Scientist: The target is an acyl carrier protein from Streptomycetaceae: MDQVTERIAAVLTGKFDVPADLITARASFQDLDLDSLSVVELYVTLQEEWGVPLDAEAATGDVTVGELADEVRTLLDGRRPGDD

The starting antibody Fv is: VH: QVQLRESGPGLVKPSQTLSLTCTVSGDSLTNEDYFWNWIRQRPGRGLEWIGYIIYGGFANYNPSLRSRIAISLETAKNQLSLRLSSVSAADTAIYYCARLNWIKLRGNLANMFDFWGQGTLVTVSS VL: DIQMTQSPSSLSASVGDRVTITCRASHNIDNELNWYQQKPGKAPKLLIYAASTLQSGVPSRFSGSGSRTDFTLTISSLQPEDFAAYYCQQSDDSPYTFGQGTRLEIK

Colleague: All structures and binding effects here are computed predictions, not measurements.

Scientist: Numbering each chain sequentially, with H: for heavy, L: for light and no prefix for the target, the first mutation is phenylalanine in place of L:Ser91, which grazes Gln3 from CDR-L3. Quick sanity check: gain, loss, or wash?

Colleague: A large predicted loss. The variant has no reliably modelled pose, so its contacts are unknown. The bulky ring may simply not fit where serine sits.

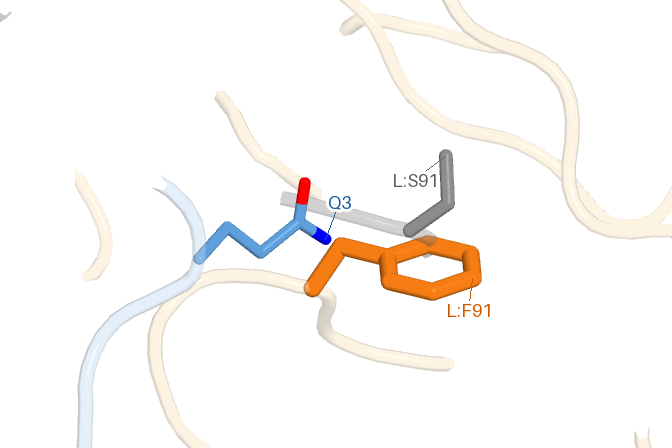
Phenylalanine in place of L:Ser91 near Gln3, with the old side chain gray, the new one orange and target residues blue. Here and below, any dashes link polar atoms that lie close in one sampled model; a bond that most other predictions lack is treated as absent in the text.

Scientist: In CDR-H2, H:Phe58 rests against Met1, Ala9 and Ile23. True or false: leucine in its place would favor binding.

Colleague: False; it is predicted to disfavor binding. The complex becomes uncertain, but perhaps leucine is too small to cover that hydrophobic patch.

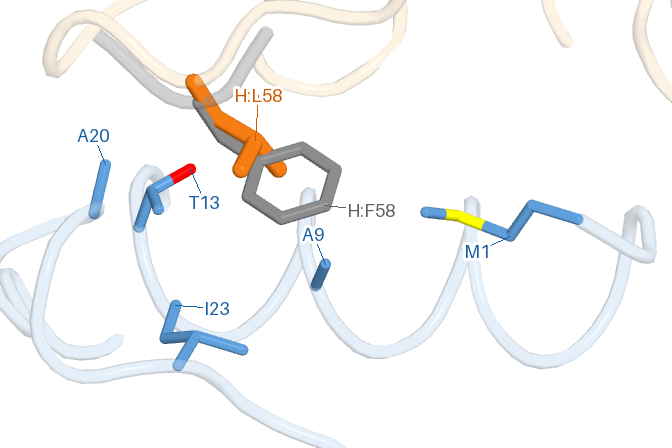
Leucine in place of H:Phe58, with Met1, Ala9 and Ile23.

Scientist: Verdict on asparagine in place of H:Gly107, whose backbone hydrogen-bonds to Arg79 from CDR-H3?

Colleague: Beneficial in the predictions, and this variant becomes the baseline. The backbone bond persists, while L:Asp30 comes close to the similarly charged Asp77. These contacts don't explain the gain.

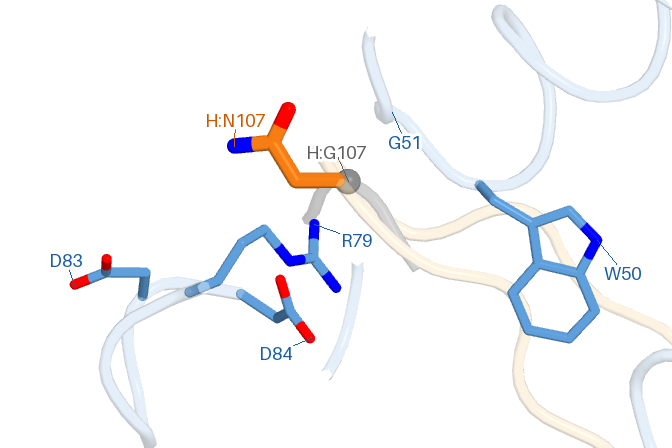
Asparagine in place of H:Gly107, with Trp50, Arg79 and Asp83.

Scientist: L:Ser94 in CDR-L3 hydrogen-bonds to Glu6 and the backbone of Met1. Weaker or stronger with threonine in its place?

Colleague: Neither, as modelled, so serine stays. Threonine keeps the Met1 bonds but loses the one to Glu6. H:Asn60 also lets go of Glu6, and H:Asn108 of Trp50, suggesting that these particular contacts are dispensable.

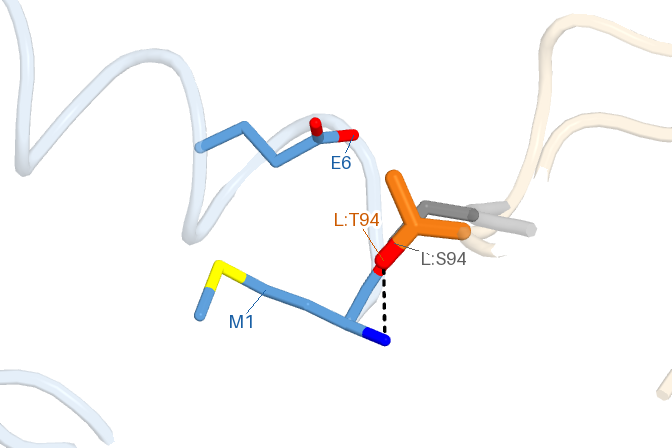
Threonine in place of L:Ser94, with Met1 and Glu6.

Scientist: H:Trp102 in CDR-H3 lies against Gln3, Arg7 and Trp50, while L:Glu32 in CDR-L1 touches and hydrogen-bonds to Gln3. What would you expect from tyrosine in place of H:Trp102 plus leucine in place of L:Glu32?

Colleague: Expect much weaker binding. Tyrosine keeps Arg7 and bonds to Glu6 but gives up Gln3 and Trp50, and leucine only brushes Gln3. H:Leu109 gains a backbone bond to Gln3, but H:Glu32 loses its bond to Arg7, and H:Asn60 and L:Ser94 lose theirs to Glu6. Both the smaller ring and the missing polar group could matter; this variant can't separate them.

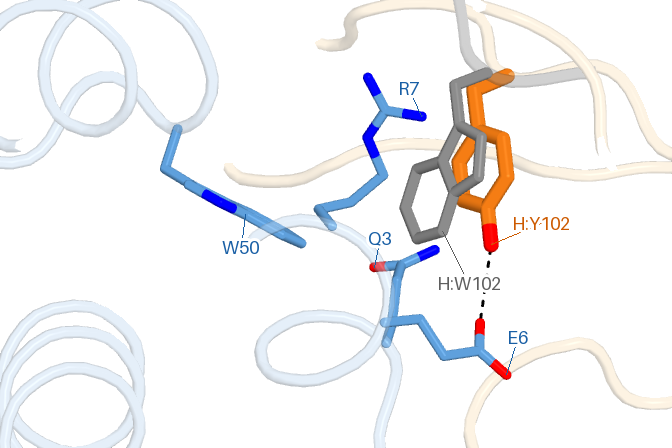
Tyrosine in place of H:Trp102, with Gln3, Glu6, Arg7 and Trp50.

Scientist: H:Ile54 in CDR-H2 sits against Ala10. Would tyrosine in its place be a step backward?

Colleague: Yes, predicted binding worsens. Tyrosine still meets Ala10, but H:Phe58 loses Ile23, and hydrogen bonds from H:Glu32 to Lys15 and H:Tyr55 to Thr13 disappear. The larger ring probably displaces its neighbors.

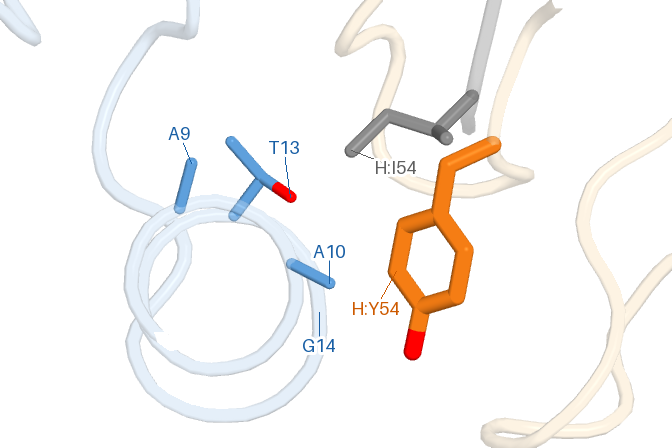
Tyrosine in place of H:Ile54, with Ala9, Ala10, Thr13 and Gly14.

Scientist: Quick check on arginine in place of L:Tyr96, which hydrogen-bonds to Glu6 from CDR-L3: gain, loss, or wash?

Colleague: A large predicted gain, giving a new baseline. Arginine forms a salt bridge with Glu6. Nearby, L:Asp92 adds a hydrogen bond to Gln3 and a salt bridge with Arg73, and L:Asp93 bonds to the Asp2 backbone. The charge pairing seems to outweigh the losses: backbone bonds from H:Glu32 to Arg7 and H:Tyr55 to Thr13, and the packing of H:Asn108 against Trp50.

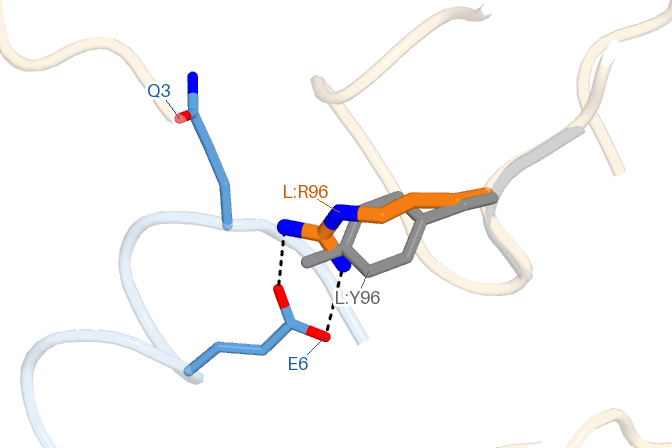
Arginine in place of L:Tyr96, with Gln3 and Glu6.

Scientist: L:Glu32 still touches and hydrogen-bonds to Gln3. True or false: glutamine in its place would favor binding over the baseline.

Colleague: False; computed binding is about the same, so glutamate stays. Glutamine touches Gln3 without the bond, and H:Lys104 settles against Glu49. Either that bond matters little or the new contact offsets it.

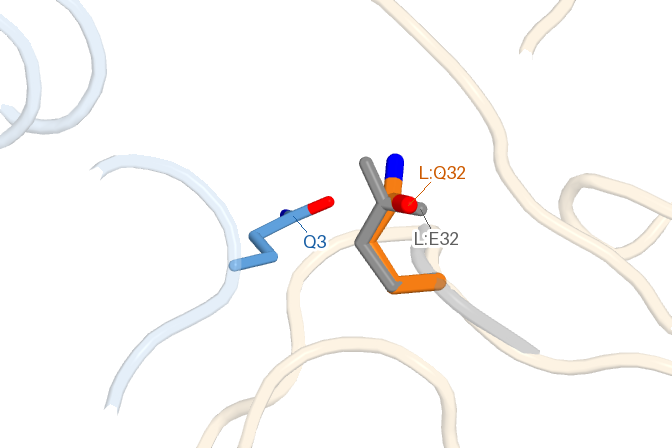
Glutamine in place of L:Glu32, with Gln3.

Scientist: H:Phe35 in CDR-H1 covers Glu6 and Ala10, and H:Asn60 in CDR-H2 hydrogen-bonds to Glu6. Verdict on lysine in place of each?

Colleague: Strongly detrimental by prediction, with no dependable pose. Losing the ring or crowding positive charges near L:Arg96 might be responsible, but neither mutation can be singled out.

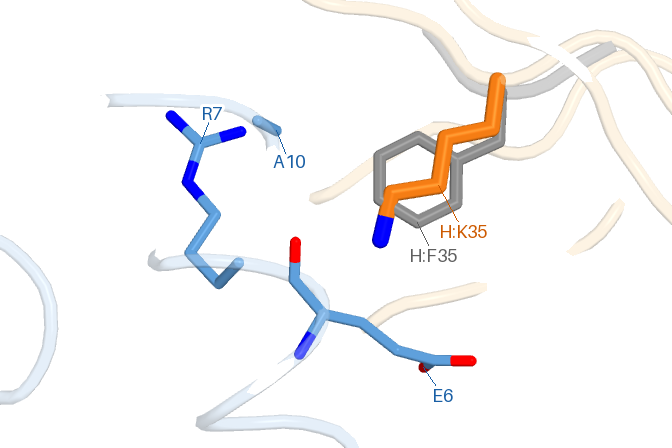
Lysine in place of H:Phe35, overlaid on the earlier design's pose, with Glu6, Arg7 and Ala10.

Scientist: Back to H:Phe58 and its patch of Met1, Ala9 and Ile23. Weaker or stronger with methionine in its place?

Colleague: Weaker, the predictions say. Methionine keeps Ala9 and reaches Ala20, but leaves Met1 and Ile23. Together with the leucine variant, this suggests the patch prefers a broad aromatic face to just any hydrophobic group.

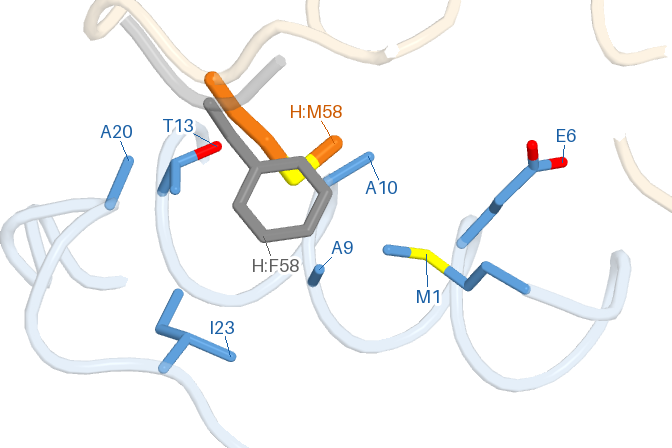
Methionine in place of H:Phe58, with Met1, Ala9, Ala20 and Ile23.

Scientist: H:Asn108 in CDR-H3 now only skims Glu49, Trp50, Leu76 and Arg79. What would you expect from arginine in its place?

Colleague: Expect roughly unchanged binding, so the baseline holds. Arginine makes only glancing contact with Glu49, Trp50 and Arg79, although H:Lys104 gains packing and a salt bridge with Glu48. The position is probably too loosely engaged to matter much.

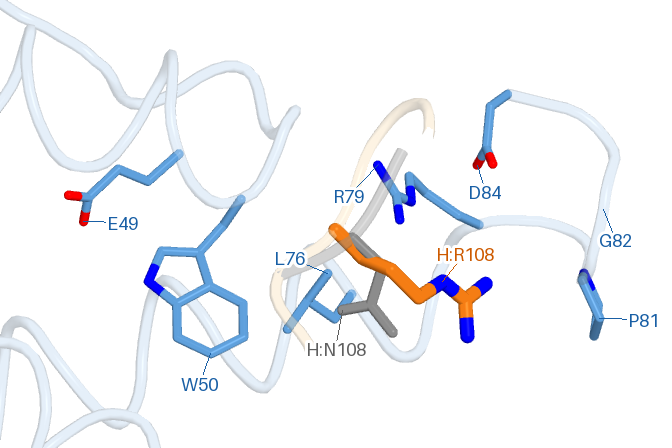
Arginine in place of H:Asn108, with Glu49, Trp50, Leu76 and Arg79.

Scientist: Take tyrosine in place of H:Trp102, which contacts Gln3, Arg7 and Trp50, with leucine in place of H:Asn111, which hydrogen-bonds to Gln3. Would this CDR-H3 pair be a step backward?

Colleague: Yes, modelled binding worsens sharply, and no trustworthy pose emerges. Both variants with this tyrosine fare badly, but neither isolates it, and leucine's side chain cannot hydrogen-bond to Gln3.

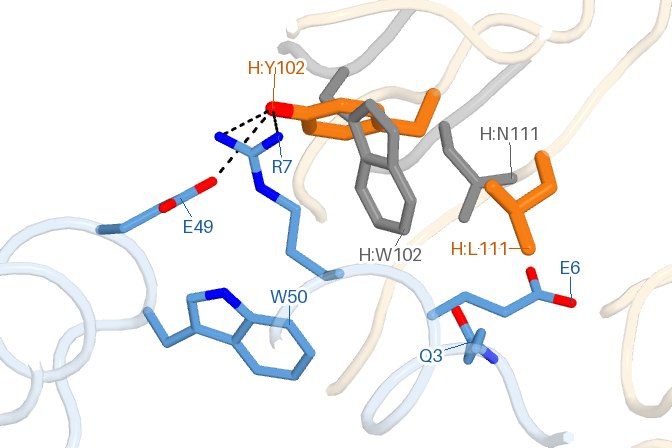
Tyrosine in place of H:Trp102 and leucine in place of H:Asn111, with Gln3, Arg7 and Trp50.

Scientist: H:Glu32 in CDR-H1 now leans on Gly14. Lysine in its place: gain, loss, or wash?

Colleague: A predicted loss, even though lysine keeps that contact and adds a hydrogen bond to the Gly14 backbone. The contacts alone don't account for it, but a positive charge may be unwelcome near Arg7 and Lys15.

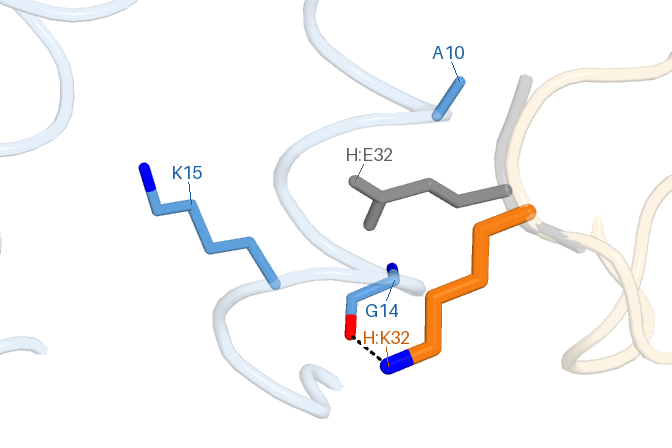
Lysine in place of H:Glu32, with Ala10, Gly14 and Lys15.

Scientist: Consider tyrosine in place of H:Glu32, beside Gly14, plus phenylalanine in place of L:Asp93, which bonds to the Asp2 backbone from CDR-L3. True or false: the pair would favor binding.

Colleague: True, as computed, and both join the baseline. Tyrosine spreads across Ala10, Val11 and Gly14, while phenylalanine lies against Asp2 and Arg73. L:Ser94 gains a bond to the Met1 backbone but loses its Met1 packing and Glu6 bond. Broader surface coverage plausibly helps, though neither ring can claim the credit alone.

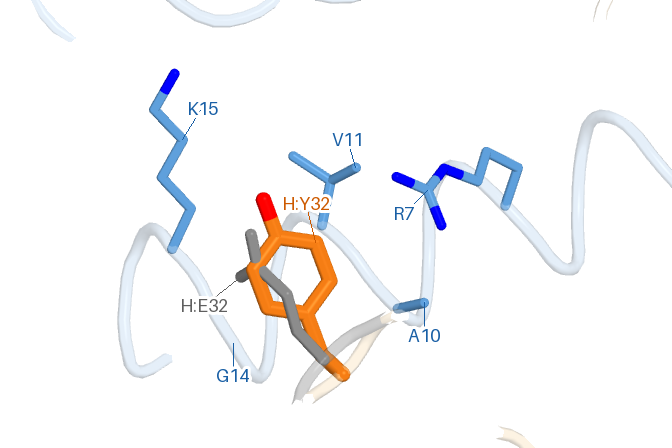
Tyrosine in place of H:Glu32, with Ala10, Val11 and Gly14.

Scientist: Verdict on valine in place of H:Asn111, that hydrogen-bond partner of Gln3?

Colleague: Strongly detrimental in the predictions, leaving the pose unresolved. Valine is branched and lacks an amide, so the likely cost is the Gln3 bond or the loop's shape. That also fits the variant with leucine here.

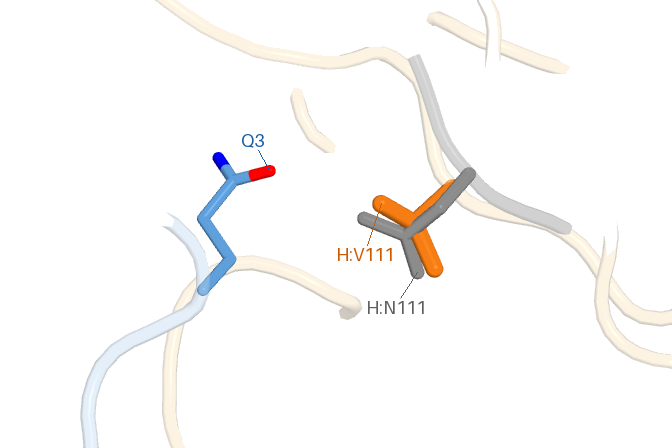
Valine in place of H:Asn111, overlaid on the earlier design's pose, with Gln3.

Scientist: Which design comes out best overall?

Colleague: The one carrying H:Tyr32, H:Asn107, L:Phe93 and L:Arg96. It has a confidently modelled interface and is predicted to bind far better than the start: VH: QVQLRESGPGLVKPSQTLSLTCTVSGDSLTNYDYFWNWIRQRPGRGLEWIGYIIYGGFANYNPSLRSRIAISLETAKNQLSLRLSSVSAADTAIYYCARLNWIKLRNNLANMFDFWGQGTLVTVSS VL: DIQMTQSPSSLSASVGDRVTITCRASHNIDNELNWYQQKPGKAPKLLIYAASTLQSGVPSRFSGSGSRTDFTLTISSLQPEDFAAYYCQQSDFSPRTFGQGTRLEIK

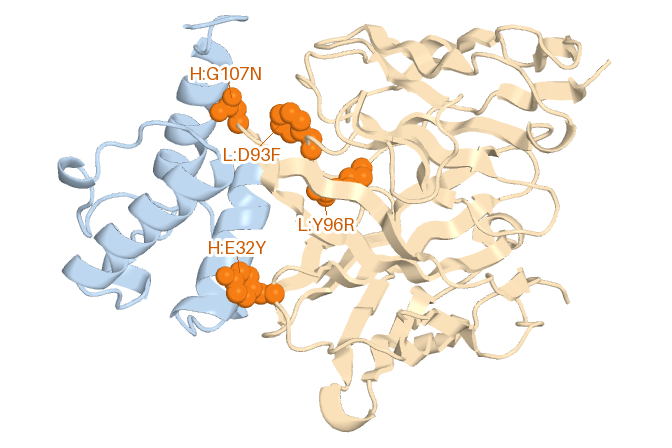
The whole final complex, with the target pale blue, the binder pale orange and side chains that differ from the start as orange spheres.

Scientist: So what does this target want from a binder?

Colleague: The predictions favor polar partners along the target's first helix: L:Arg96 and H:Tyr52 for Glu6, an acid at H:Asp33 for Arg7, and the amide of H:Asn111 for Gln3, with L:Asp92 linking Gln3 and Arg73. Of these, single mutations support only the arginine and the asparagine.

Around that center they favor aromatic packing, most clearly H:Phe58 on Met1, Ala9 and Ile23. Paired mutations also point to rings at H:Trp102, H:Phe35, H:Tyr32 and L:Phe93. Asparagine is preferred to glycine at H:107, for unclear reasons.

They disfavor bulky rings in place of L:Ser91 or H:Ile54, nonaromatic replacements for H:Phe58, hydrophobic ones for H:Asn111, and lysine at H:32 or at H:35 and H:60 together.